# Designing a minibinder against an Acetobacter Arc family protein

A histidine, the only one in the target sequence, stands on a helix at the binding site, with charged residues nearby and a leucine and an isoleucine farther along. The target is an Arc family DNA-binding protein from Acetobacter, possibly a single domain of it. All structures and binding effects here are computed, so they are plausible estimates and not measurements.

Target sequence: MSESDSQFRIRLPSPLKAKVEKSAADNGRSLNSEIVIRLAREPTDNGKLMDFLREEAAELEAQIPGIKWELDQAHKRLGEMITTLTETDQPVTDDKIALLQTQTRFYRARLEEAESRLRRIRRVIEE

Starting binder: MSEEEEALEELVRDLYYAAKFVLDPSDPNGRTSLSARIGDLSLDFEREPNGNIALSVRDADGEEIAYVESSDADDLVARFRKQIR

The 85-residue binder meets the target through its first helix, a loop and its first strand. Each candidate is built on and compared with the parent sequence, meaning the best design so far. Replacements are always in the binder.

## 1. Phe21→Tyr

What Phe21→Tyr does, basically, is leave predicted binding as it was. Either ring, on the binder's first helix, rests against target Lys76, and the added hydroxyl finds no partner. Phenylalanine stays.

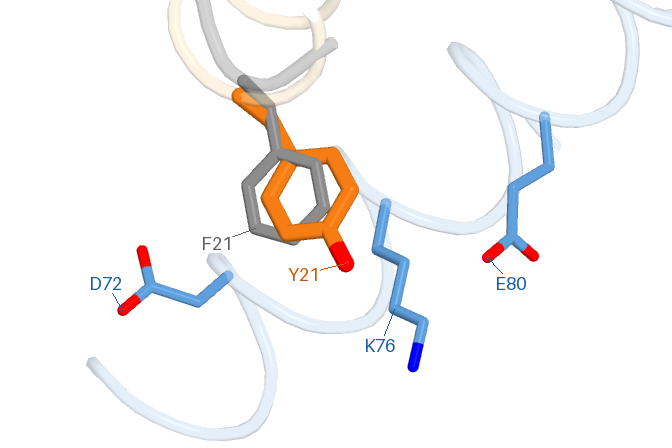
Phe21→Tyr near target Asp72, Lys76 and Glu80, with the old side chain gray, the new one orange and target residues blue. Each close-up shows one of several predicted models, with close polar atoms joined by dashes; the text goes by what most predictions agree on, which may be fewer bonds.

## 2. Asp14→Gln + Ser35→Gln

The Asp14→Gln + Ser35→Gln variant is predicted to bind far less strongly, and has no reliable placement on the target. In the parent, helix residue Asp14 hydrogen-bonds to target Gln101 and forms salt bridges with Arg105 and Arg108, while strand residue Ser35 makes a backbone hydrogen bond to target Thr86. Losing the negative charge is a plausible cause, though the two replacements cannot be separated. Both are discarded.

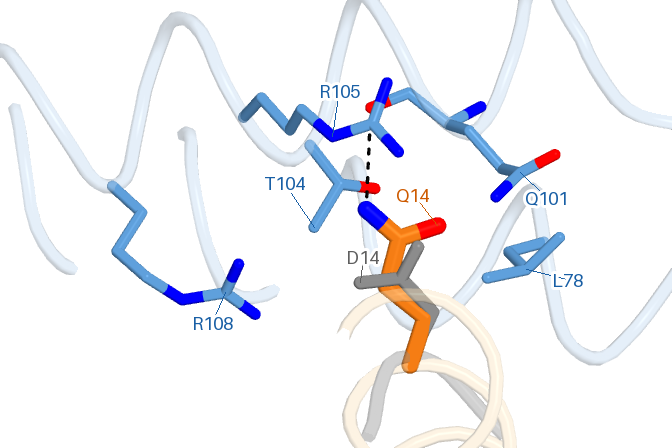
Asp14→Gln with target Leu78, Gln101, Thr104, Arg105 and Arg108.

## 3. Glu10→Gln + Ala18→Ile

In the Glu10→Gln + Ala18→Ile variant, the modelled bond with the target is far weaker than in the parent sequence, and the pose is uncertain. Both positions lie on the first helix, where Glu10 only grazes target Arg105 and Ala18 sits against target Leu78. A branched isoleucine may not fit where a methyl group does. The parent stands.

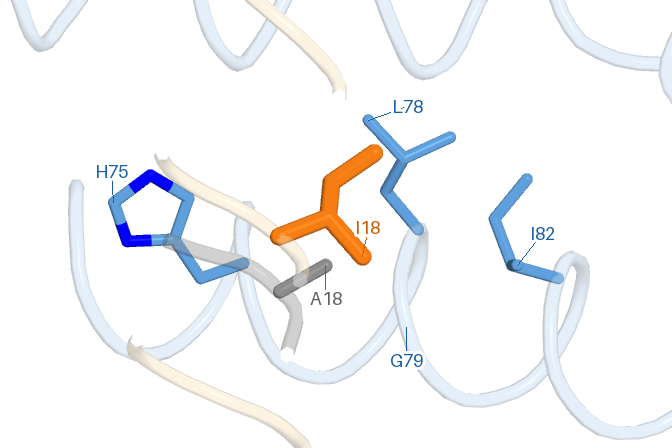
Ala18→Ile with target His75, Leu78, Gly79 and Ile82.

## 4. Arg13→Tyr + Ala18→Met

What Arg13→Tyr + Ala18→Met does is sharply reduce predicted binding, leaving no dependable pose. Helix residue Arg13 has only marginal contact with target Arg108. Even flexible methionine may be too large beside target Leu78, although neither enlargement of Ala18 is tested alone. The pair is dropped.

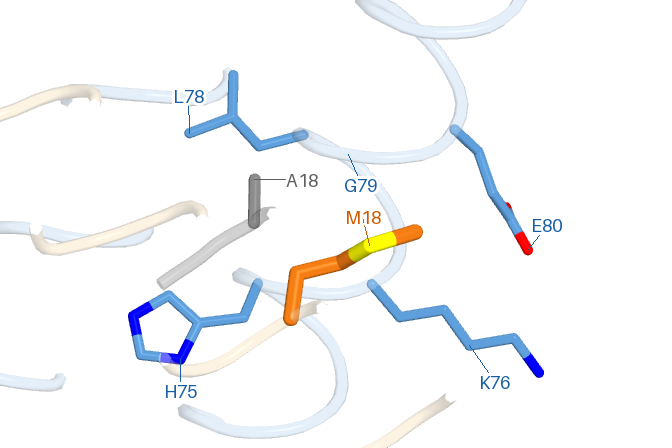
Ala18→Met with target His75, Lys76, Leu78, Gly79 and Glu80.

## 5. Glu10→Leu

The Glu10→Leu variant probably binds more strongly, according to the prediction. Leucine merely brushes target Arg108, much as glutamate brushes Arg105, so its own contacts do not explain the gain.

Its neighbours shift, however. Binder Leu11 now leans on target Gln101, and binder Asp14 trades its bonds with Gln101 and Arg105 for packing and a hydrogen bond with target His75. Binder Leu15 leaves target Ile82. The helix may simply seat better, and this candidate becomes the parent sequence.

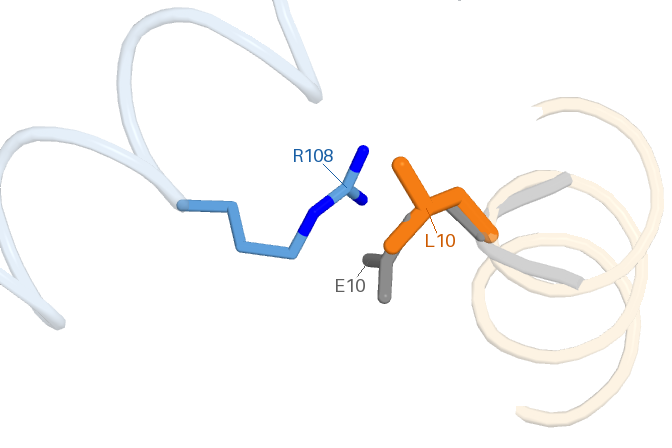
Glu10→Leu near target Arg108, with the old binder laid onto the new pose.

## 6. Asp14→Trp + Arg31→Ser

In the Asp14→Trp + Arg31→Ser variant, predicted binding is far weaker than in the parent, and no trustworthy complex emerges. Asp14 lies against target His75 and Thr104 and pairs with Arg108, a polar setting that probably suits a bulky, uncharged indole poorly. In the binder's loop, serine is likely too short to replace Arg31 against target Thr83 and Thr86. Neither replacement is kept.

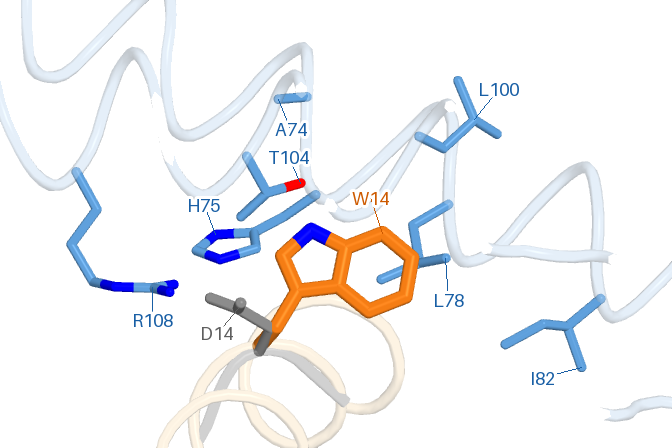
Asp14→Trp laid onto the parent's pose, with target residues including His75, Leu78, Thr104 and Arg108.

## 7. Leu11→Asn + Val22→Lys

The predicted effect of Leu11→Asn + Val22→Lys is a steep fall in binding, with the pose unresolved. On the parent's first helix, Leu11 contacts target Gln101, and Val22 fits against target Gly79 and Glu80. Lysine could in principle pair with Glu80, but the close approach over a glycine may call for something compact. Asparagine also removes nonpolar surface, so either could be responsible. The parent is unchanged.

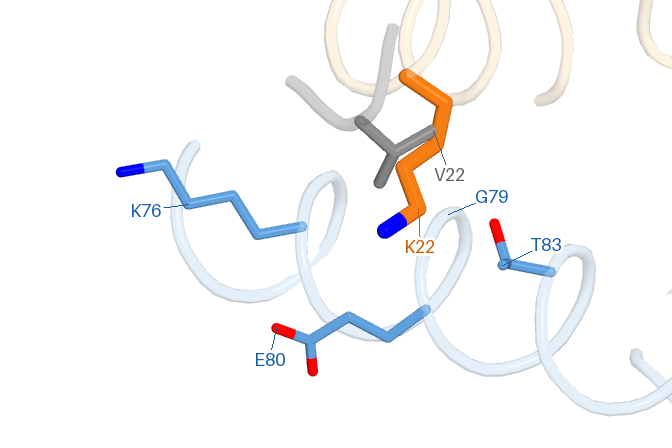
Val22→Lys with target Lys76, Gly79, Glu80 and Thr83.

## 8. Leu11→Val + Asn29→Arg

The Leu11→Val + Asn29→Arg variant is expected to bind more strongly. Loop residue Asn29 has no lasting target contact, whereas the longer, positive arginine forms a salt bridge with target Glu80.

The smaller valine nearly withdraws from target Gln101, perhaps making room for binder Asp14, which gains hydrogen bonds to Gln101 and Thr104. Binder Leu15 picks up target Ile97, while binder Arg31 and Arg37 lose packing on target Thr86 and Thr93, respectively. The credit cannot be divided, and both replacements enter the parent sequence.

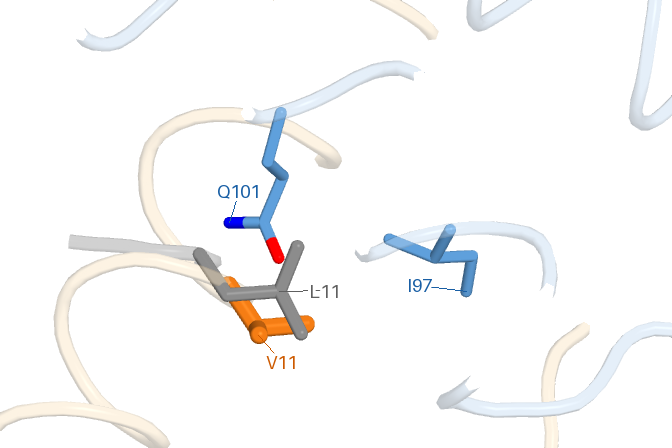
Leu11→Val with target Ile97 and Gln101.

## 9. Phe21→Glu + Arg29→Leu

In the Phe21→Glu + Arg29→Leu variant, the computed bond with the target is far weaker than in the parent. Phe21 covers target Asp72, His75 and Lys76. Glutamate still touches the latter two but brings its negative charge close to Asp72, which is probably repulsive. Leucine cannot keep the salt bridge to target Glu80, and the new contacts of binder Asp14 and Leu15 disappear too. The pair is set aside.

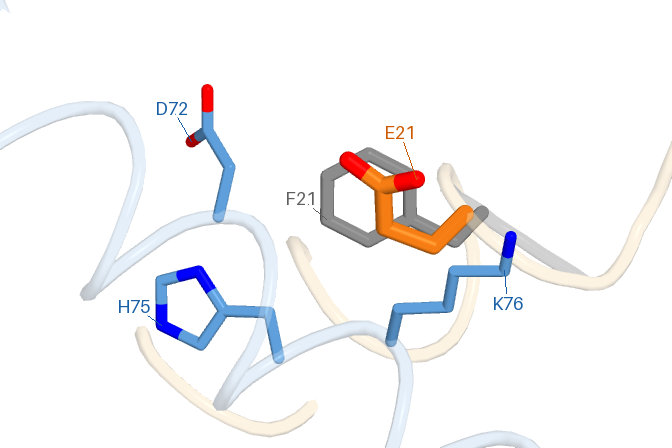
Phe21→Glu with target Asp72, His75 and Lys76.

## 10. Asp14→Tyr + Arg37→Met

What Asp14→Tyr + Arg37→Met does is greatly reduce predicted binding, and the binder has no credible pose. Tyrosine is unlikely to reproduce the bonds of Asp14 to target His75, Gln101, Thor104 and Arg108. Strand residue Arg37 bonds to target Val92 and Asp94 backbone to backbone, which methionine could also do. That points toward position 14 without proving it. The parent stays.

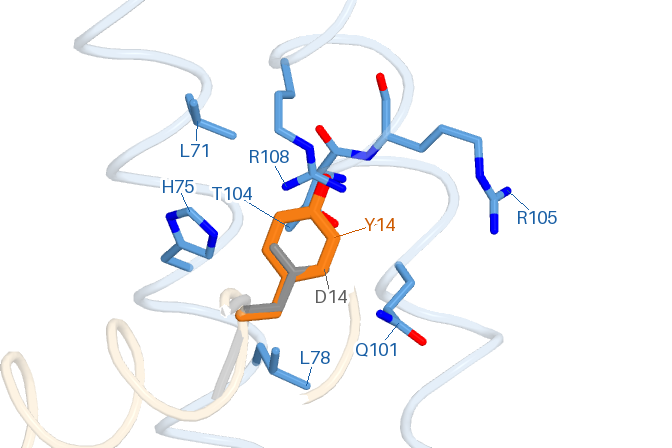
Asp14→Tyr laid onto the parent's pose, with target residues including His75, Gln101, Thr104 and Arg108.

## 11. Ser35→Phe

The Ser35→Phe variant is predicted to bind less strongly. Serine on the first strand only skims target Ile82 and Val92, and phenylalanine adds just a glancing touch on Thr86. The ring finds no real packing, though the contacts give no clear reason for the loss. Serine is retained.

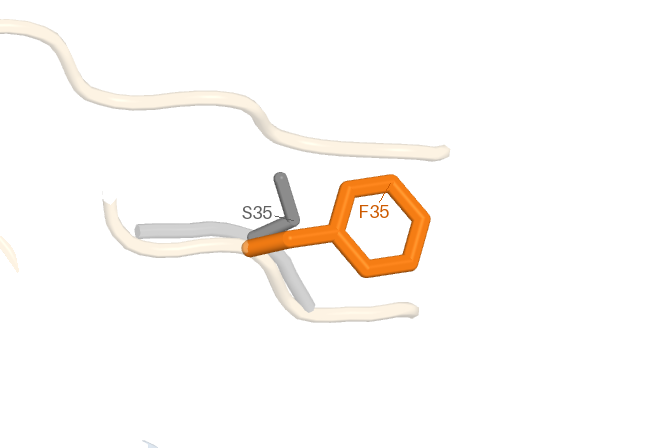
Ser35→Phe, with no target residue close enough to be drawn.

## 12. Leu15→Gly + Arg31→Gln

In the Leu15→Gly + Arg31→Gln variant, modelled binding is much weaker than in the parent, with no settled pose. Glycine removes the hydrophobic side chain that meets target Leu78 and Ile97, and it tends to destabilize helices. Glutamine gives up the charge that pairs Arg31 with target Glu87, and may also disturb packing on Thr83. Either loss could matter, and neither replacement is carried forward.

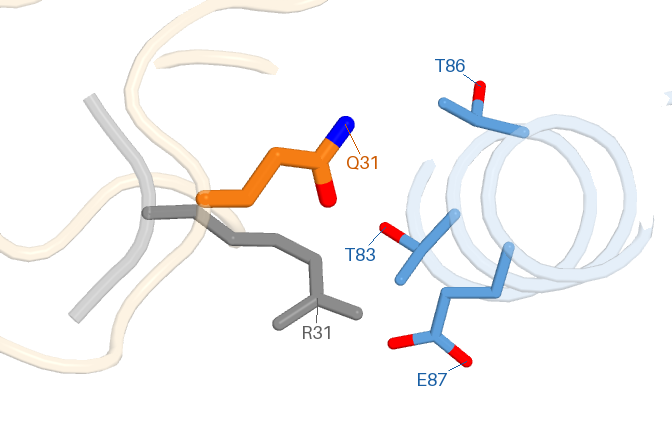
Arg31→Gln laid onto the parent's pose, with target Thr83, Thr86 and Glu87.

## 13. Val11→Ile + Ala36→Glu

What Val11→Ile + Ala36→Glu does is cut predicted binding heavily and leave the placement in doubt. Isoleucine is a modest change at a position that hardly reaches target Gln101. Strand residue Ala36 sits against target Val92, so a larger, charged group on that nonpolar surface is the likelier cause. The parent remains.

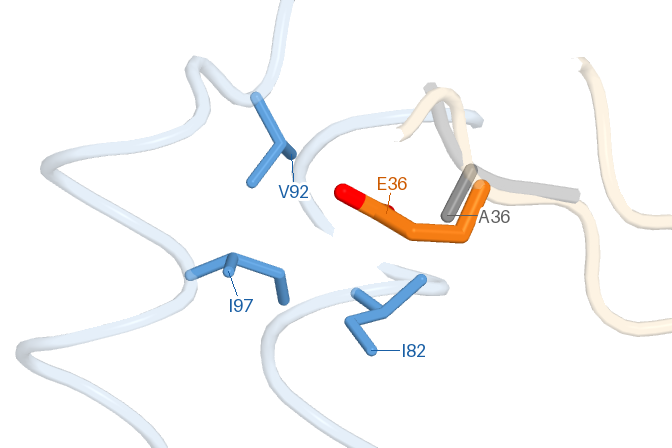
Ala36→Glu with target Ile82, Val92 and Ile97.

## 14. Phe21→Tyr + Ile38→Leu

The Phe21→Tyr + Ile38→Leu variant is expected to bind about as strongly as the parent. Tyrosine keeps target Lys76 and hydrogen-bonds to Glu80, but leaves Asp72 and His75. On the strand, leucine rests on target Asp94 just as isoleucine does. Binder Leu15 loses target Leu78, and binder Arg31 loses target Thr83 and Glu87, which may offset the new bond. The candidate is not adopted.

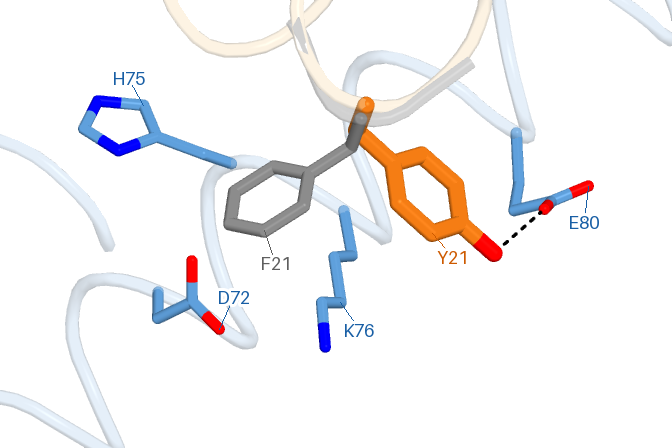
Phe21→Tyr with target Asp72, His75, Lys76 and Glu80.

## 15. Leu10→Glu + Phe21→His

In the Leu10→Glu + Phe21→His variant, the predicted bond with the target is stronger than in the parent. Histidine keeps a ring against target His75 and Lys76 while hydrogen-bonding to the side chain and backbone of Asp72. Where Leu10 makes only faint contact, glutamate now forms salt bridges with target Arg105 and Arg108.

Binder Arg29 and Arg31 lose their salt bridges, though Arg31 regains target Thr86. Since leucine outperforms glutamate in candidate 5, the value of Glu10 may depend on its surroundings, or histidine may supply the gain. Both replacements join the parent sequence.

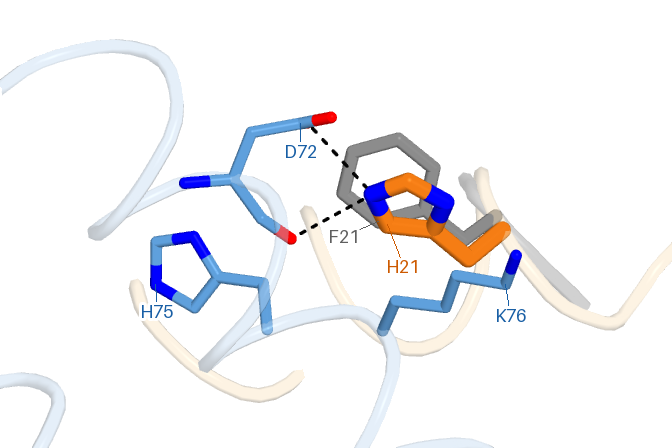
Phe21→His with target Asp72, His75 and Lys76.

## 16. Leu34→Tyr

What Leu34→Tyr does is reduce predicted binding. Both side chains reach from the strand to target Ile82, but the larger ring seems to shift the neighbouring helix. Binder Leu15 loses target Leu78 and Ile97, and binder His21 loses its bond to the backbone of target Asp72. New contacts from binder Val22 to target Ile82 and from binder Arg29 to target Glu87 apparently do not compensate. Leucine stays.

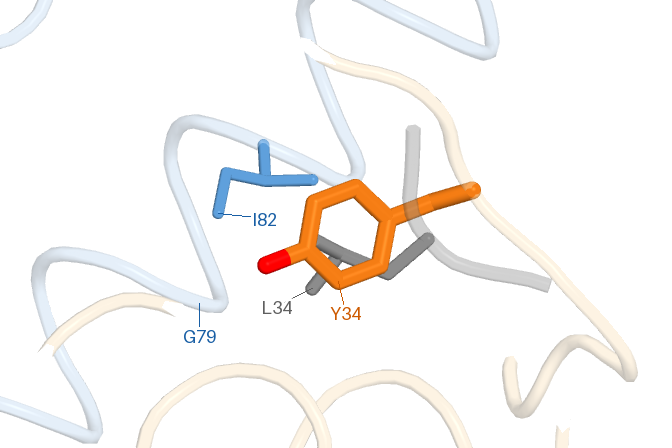
Leu34→Tyr with target Gly79 and Ile82.

## The resulting design

Candidate 15 is the best overall, with a confidently modelled interface and far stronger predicted binding than the starting binder. It differs from the start by Leu11→Val + Phe21→His + Asn29→Arg, since position 10 returns to glutamate.

Final sequence: MSEEEEALEEVVRDLYYAAKHVLDPSDPRGRTSLSARIGDLSLDFEREPNGNIALSVRDADGEEIAYVESSDADDLVARFRKQIR

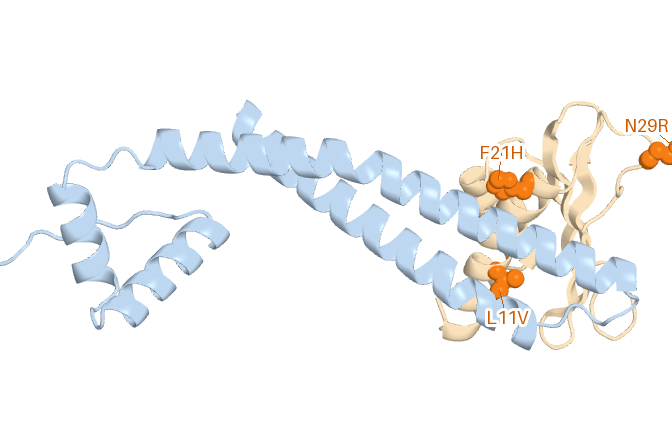
The final complex, with the target pale blue, the binder pale orange and side chains that differ from the start as orange spheres.

## What this target wants

The predictions favor a short acid at binder position 14, among target His75, Gln101, Thor104 and Arg108. Binder position 21 suits a ring, apparently best one that can hydrogen-bond to target Asp72. Position 10 is less settled, with both leucine and glutamate appearing in improved designs.

Between these polar patches, the predictions favor a close nonpolar fit: binder Leu15 on target Leu78 and Ile97, Ala18 on Leu78, Val22 on Gly79, Leu34 on Ile82 and Ala36 on Val92. Binder Arg31 lies along target Thr83 and Thr86, and binder Arg37 anchors the strand through backbone bonds to target Val92 and Asp94.

The models disfavor aromatic rings at binder positions 34 and 35, each tested alone. Less certainly, because the evidence comes from paired replacements, they argue against replacing Asp14, enlarging Ala18, trimming Leu15 or Arg31, adding charge at positions 22 or 36, and placing an acid beside target Asp72.